User: An isoleucine in a loop near the C-terminus stands out at this site, next to a hydrophobic stretch of sheet. The target is a ThiS family protein from Planctomycetaceae, and the binder is a nanobody.

Target: MKIKVEYTAQVKKAAGTGAEEYDVSPGSTLQDLVKQVAESHSTALKPLLFPDSEALHPSILLFVSNEQVLWEEPLTLEPHQVVTILSPISGG

Starting nanobody: QVQLVESGGGLVQAGGSLRLSCAASGRTSSIVAMAWFRQAPGKEREFVAAVNIFGETHYADSVKGRFTISRDNAKNTVFLQMNSLKPEDTAVYYCAAALPPNYEPFYDDFDYWGQGTQVTVSS

Predicted starting complex, target first:
Amino acid sequence: MKIKVEYTAQVKKAAGTGAEEYDVSPGSTLQDLVKQVAESHSTALKPLLFPDSEALHPSILLFVSNEQVLWEEPLTLEPHQVVTILSPISGG
Amino acid sequence: QVQLVESGGGLVQAGGSLRLSCAASGRTSSIVAMAWFRQAPGKEREFVAAVNIFGETHYADSVKGRFTISRDNAKNTVFLQMNSLKPEDTAVYYCAAALPPNYEPFYDDFDYWGQGTQVTVSS
């Protein structure tokens, strides 16, 4: 199934684009997808999302189809959902 | 699905203060930024101030040090405290709200807009 991922602020700069589409297996979770995104952009984006390699950086917010989702709560993805990865604008 | 209602506009003397409020209703859990814009007669609408879901604020240069934006997340309300008002601040002030991913104050269109509230600063 295809999932659109949108990036903002520092995450967008690190990804090199504002949005991408990912093809994921049915039954994949939001957590699986975010890890795949990090591996697809392992030089700049991965260290921003997972600075300690196991947990999502607490300053990163995740939205699925415009509803905030907590990293700690597994969420199975559904077709046509849009995942948005937000970071603070400041920094640099 | 989001409605924005501004209040607090009016007539005030130069050097005075005014506090604008904007109440959001509807599907407000999706809002990632709120902002104030203003439009004077015969001019283009211009950015005034914004606050995002992270609490980061930004101001137009013309209002820095005089205006303060704040947000009450429990009530989905944003405020604009306007101090040291000048006749040049006379405009219709519009509240705006953004959904993901559009929360950067300088570059993105906002998704929802209020009807505006008139602020008139007399000399």

How do they meet?

Expert: The structures and binding effects are all computed, not measured, and may be mistaken. Numbering runs sequentially along each chain, with no antibody scheme.

That isoleucine is target I89, contacted by binder E56, Y103 and E104. Binder V32, I53, F54 and P100 cover the sheet around target L61, F63 and L86, while CDR1 makes polar contacts with target N66 and E67. Each design is compared with its parent, the best so far.

User: What does R27L/Y103V/E104K do?

Expert: It is predicted to bind far more weakly, with no reliable pose. Leucine cannot keep R27's salt bridge to target E67, valine lacks Y103's reach across target T8, L86 and I89, and lysine reverses a charge beside that isoleucine. Any of these could contribute.

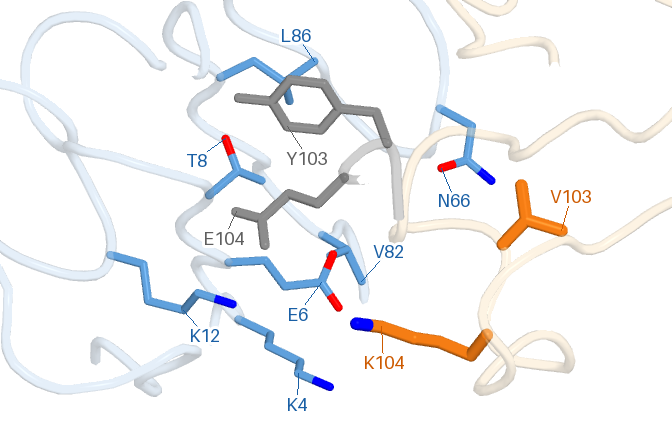
Y103V and E104K overlaid on the parent's pose, with old side chains gray, new ones orange and target residues, including T8 and L86, blue. Throughout, dashed lines are the polar contacts of just the one model drawn; some don't hold up in repeat predictions, and the text doesn't count them.

User: And E56F/P100Q/E104Y?

Expert: The predicted effect is strongly negative, and the binder's placement is uncertain. Phenylalanine cannot reproduce E56's hydrogen bonds to target I89 and S90, while glutamine puts a flexible polar group where P100 meets target F63. Neither is separable from E104Y.

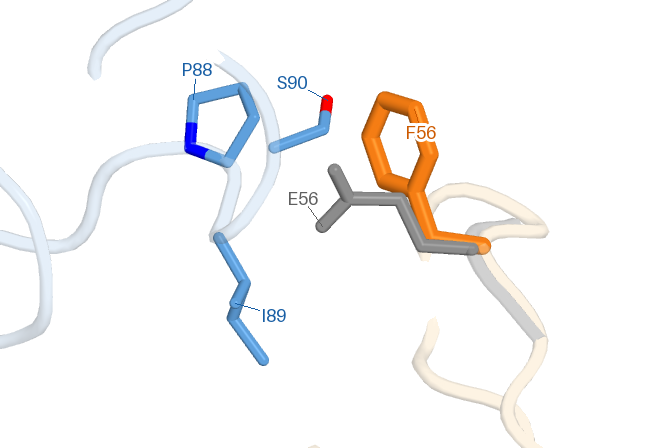
E56F overlaid near target P88, I89 and S90.

User: What about R27N/I53E/Y103Q?

Expert: Binding is predicted to be much weaker. No trustworthy complex emerges, but together these mutations remove the salt bridge, put a charge against hydrophobic target L61 and take a ring off target L86.

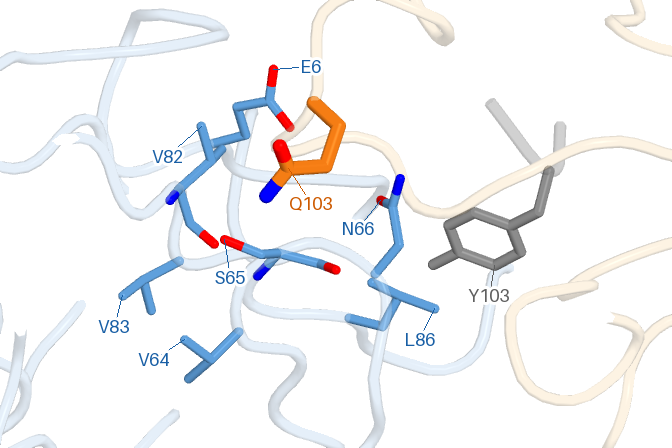
Y103Q overlaid, with target E6, N66 and L86.

User: Y103S on its own?

Expert: This too is predicted to bind far more weakly, without a settled pose. Y103 lies against target T8, L86 and I89, hydrogen bonding to T8 and the S87 backbone. Serine is probably too short for either job.

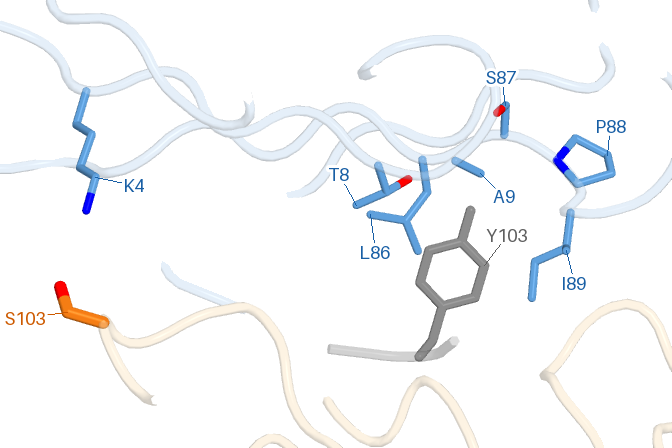
Y103S overlaid near target T8, L86 and I89.

User: How does S29F/E56D fare?

Expert: It has a large negative predicted effect and no dependable pose. Phenylalanine gives up S29's hydrogen bond to target E67, and aspartate, one carbon shorter than glutamate, may not reach the backbone of target I89 and S90.

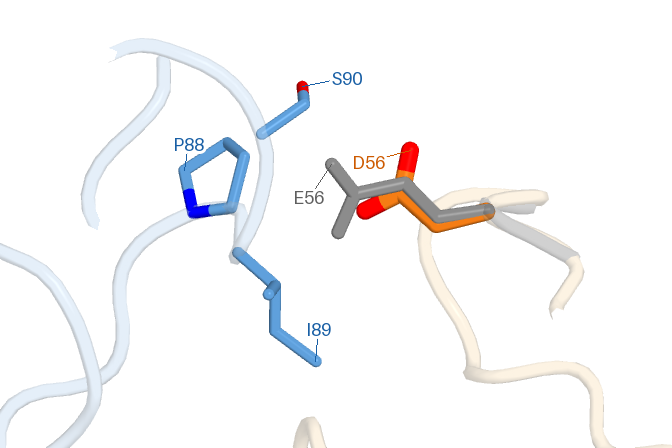
E56D overlaid beside target P88, I89 and S90.

User: What happens with T57I/H58F/Y103F?

Expert: This design is predicted to bind more tightly and becomes the parent. F58 rests against target I89, whereas histidine had no lasting contact. F103 loses tyrosine's hydrogen bonds but still covers target T8, L86 and I89. Position 57 stays off the target, and P100 slips from target N66. Extra hydrophobic cover for target I89 may explain the gain, though no mutation is isolated.

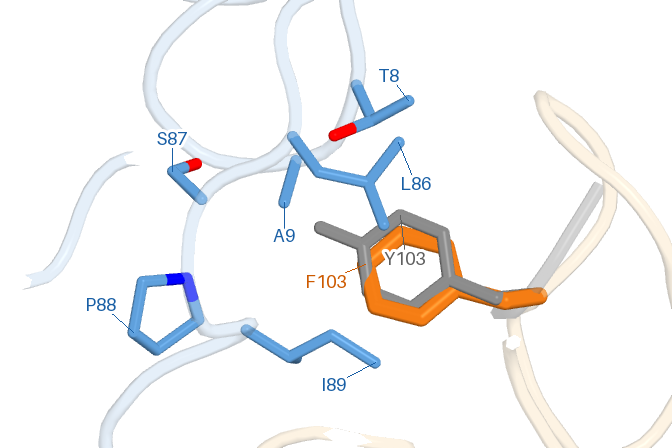
Y103F among target T8, L86 and I89.

User: And A33I/P101K?

Expert: The predicted effect is positive, so both carry forward. The contacts do not clearly say why. Position 33 has no persistent target contact either way, and K101 only grazes target E6, which proline packed against. At target N66, binder P100 regains contact while binder S30 loses its hydrogen bond.

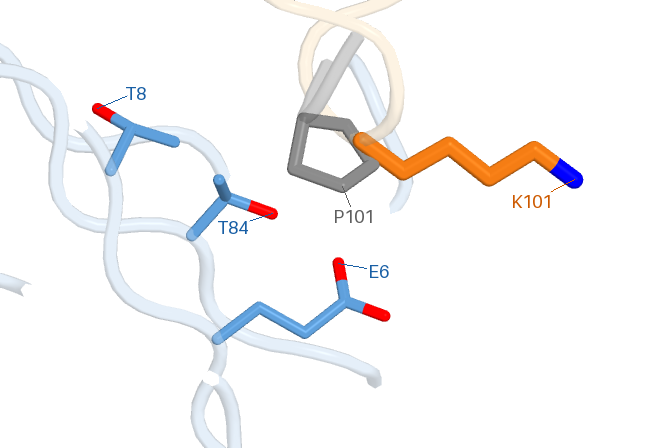
P101K near target E6, T8 and T84.

User: What does the reversal F103Y do?

Expert: Predicted binding is about unchanged, and the parent keeps F103. Tyrosine covers the same residues and adds a hydrogen bond to the target S87 backbone, and binder S30's bond returns. The ring seems to matter more than the hydroxyl.

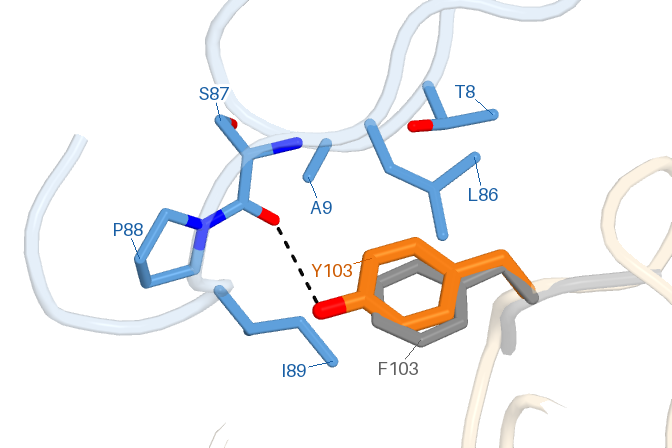
F103Y beside target T8, L86, S87 and I89.

User: And F103I?

Expert: It is predicted to bind more weakly. Isoleucine still touches target T8, L86 and I89, but a branched chain may fit them less well than a flat ring. Binder K101 also settles against target E6, close to the like charge of target K4.

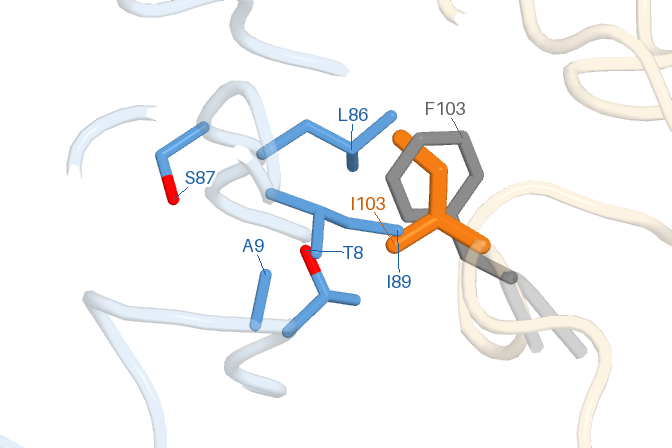
F103I among target T8, L86 and I89.

User: What about I53L?

Expert: The predicted effect is strongly negative, leaving no convincing pose. I53 sits against target L61. Leucine is equally large and similarly hydrophobic, so the position of the branch probably matters.

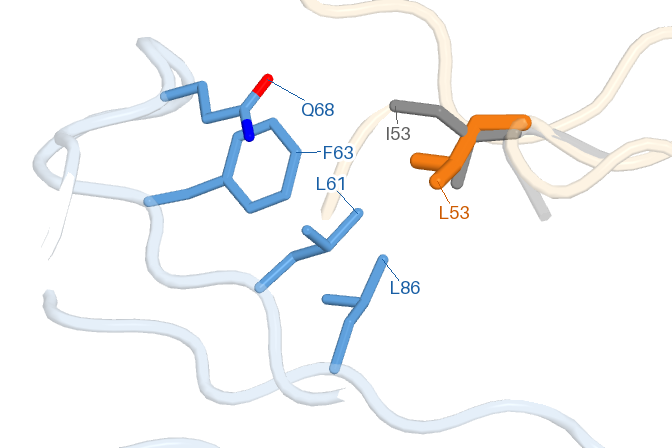
I53L overlaid near target L61, F63 and L86.

User: S29A?

Expert: Much weaker binding is predicted, with the placement unresolved. Alanine removes just the hydroxyl that bonds to target E67, suggesting that this small polar contact helps anchor CDR1.

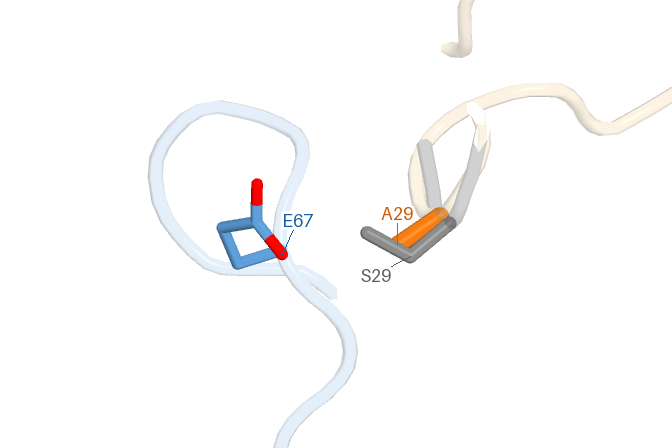
S29A overlaid beside target E67.

User: How about V32P/F54I/P100Y?

Expert: This design is predicted to bind far more weakly and has no reliable pose. V32 covers target F63 and L86, F54 spans target L61 and L86 through P88, and P100 meets target F63, N66 and T84. Reshaping them together probably disrupts the hydrophobic center.

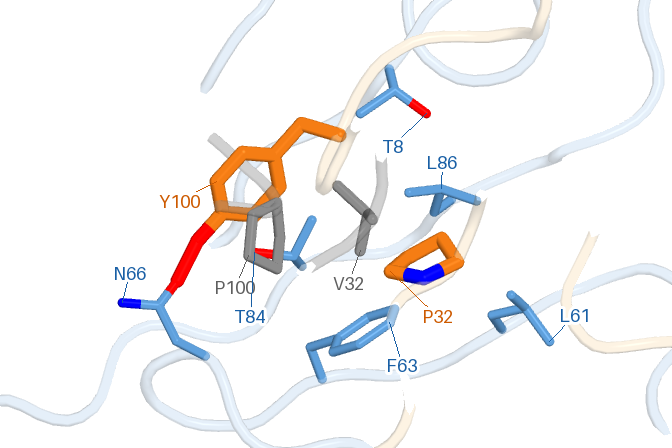
P100Y and V32P with target L61, F63, T84 and L86.

User: What does L99Y do?

Expert: Its predicted effect is large and negative. L99 leans on target N66 in the parent. Tyrosine may be too bulky there, but no pose is certain enough to show it.

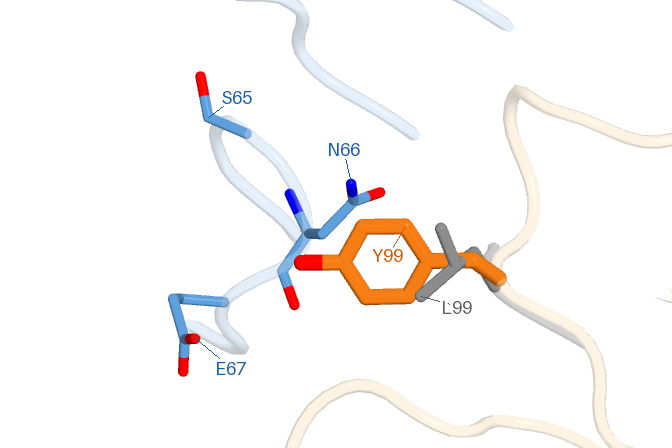
L99Y overlaid near target S65, N66 and E67.

User: And F110Y?

Expert: It is predicted to bind more tightly and becomes the parent. Neither ring contacts the target consistently. Binder S30 recovers its bond to the target N66 backbone, but that also happens in designs that do not improve. An indirect effect on CDR3 shape is only a guess.

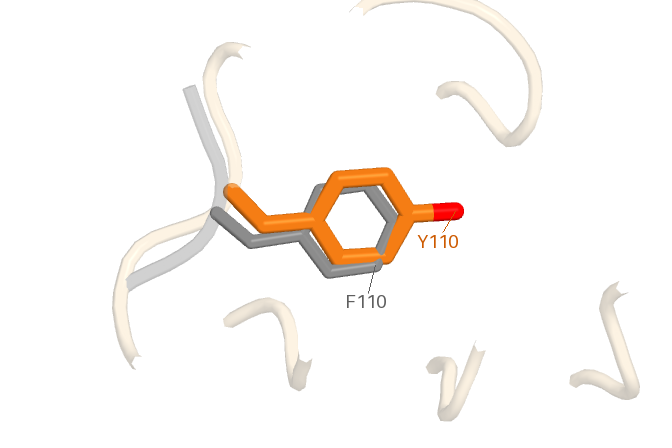
F110Y, with no target residue close enough to draw.

User: What happens with F54W/F103W/P105T?

Expert: Predicted binding is far weaker, despite new contacts. W54 adds a hydrogen bond to the target S59 backbone, W103 bonds to target T8 and spreads onto target A9, S87 and P88, and binder E104 forms a salt bridge with target K12. However, P105's contact with target I89 disappears, as does binder S30's bond to target N66. Bulkier rings or the lost proline may distort the loops.

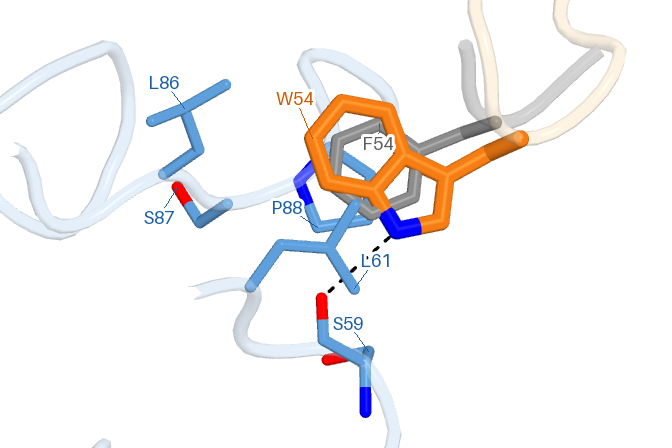
F54W among target S59, L61, L86 and P88.

User: F58G/P100M/F103Y?

Expert: The predicted effect is strongly negative, with no well-defined complex. F103Y alone was neutral in an earlier parent, so suspicion falls on stripping F58's ring from target I89, replacing rigid P100 against target F63, or both.

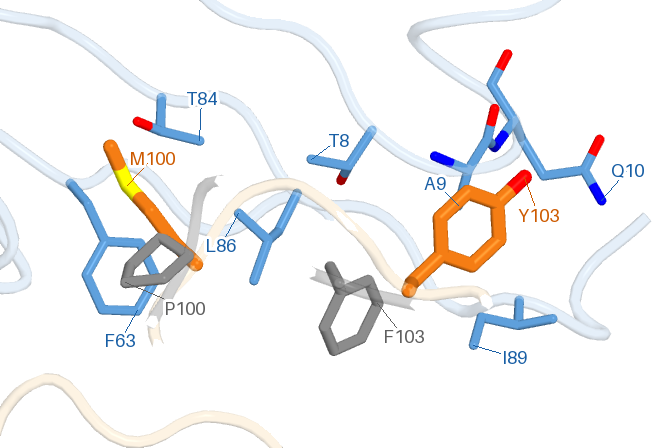
F103Y and P100M overlaid near target T8, F63, L86 and I89.

User: And R27L/F103S?

Expert: It is predicted to bind more weakly, so the parent stays. L27 loses the salt bridge to target E67, and S103 only brushes target T8, L86 and I89. The pose survives, unlike with Y103S earlier, perhaps because the accumulated mutations support it.

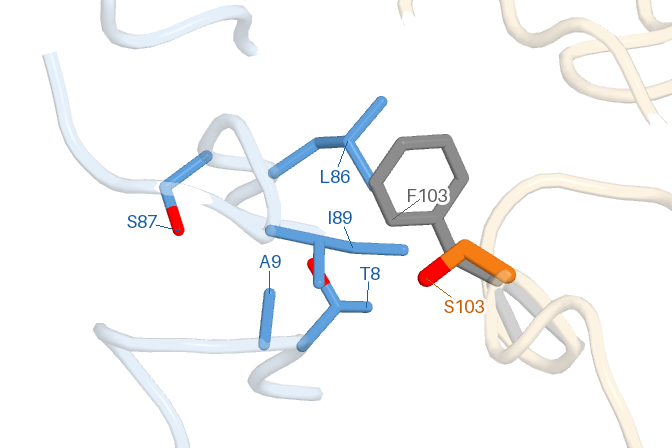
F103S near target T8, L86 and I89.

User: Which design comes out best overall?

Expert: The one carrying A33I/T57I/H58F/P101K/Y103F/F110Y. It is predicted to bind far more tightly than the start, with a confidently modelled interface.

Final nanobody: QVQLVESGGGLVQAGGSLRLSCAASGRTSSIVIMAWFRQAPGKEREFVAAVNIFGEIFYADSVKGRFTISRDNAKNTVFLQMNSLKPEDTAVYYCAAALPKNFEPFYDDYDYWGQGTQVTVSS

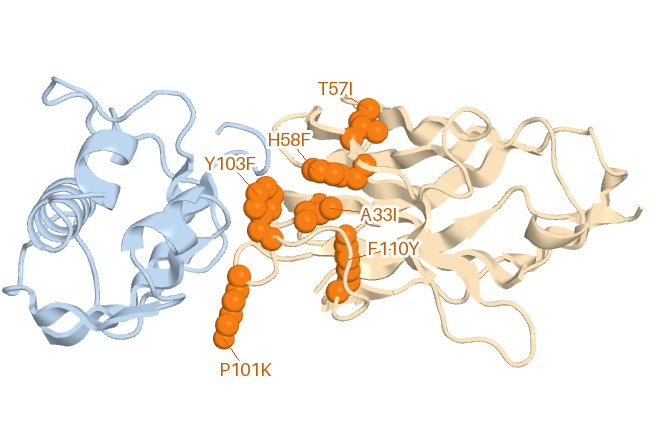
The whole final complex, with the target pale blue, the binder pale orange and side chains that differ from the start as orange spheres.

User: What does this target want from a binder?

Expert: The predictions favor closely fitted hydrophobic side chains over target L61, F63 and L86, supplied by binder V32, I53, F54 and P100, although only I53 is tested alone. They favor phenylalanine or tyrosine at binder position 103, and apparently F58 and P105 around target I89.

At the edges, the favored design keeps polar partners: binder R27 and S29 for target E67, and binder E56 for target I89 and S90. Of these, S29 has the most direct support. Binder Y110 is favored without any steady contact.

The predictions argue against small or branched residues at binder position 103, tyrosine in place of L99, and the paired tryptophans combined with P105T. Even mutations as mild as I53L and S29A carry large predicted costs, and added contacts alone do not ensure tighter predicted binding.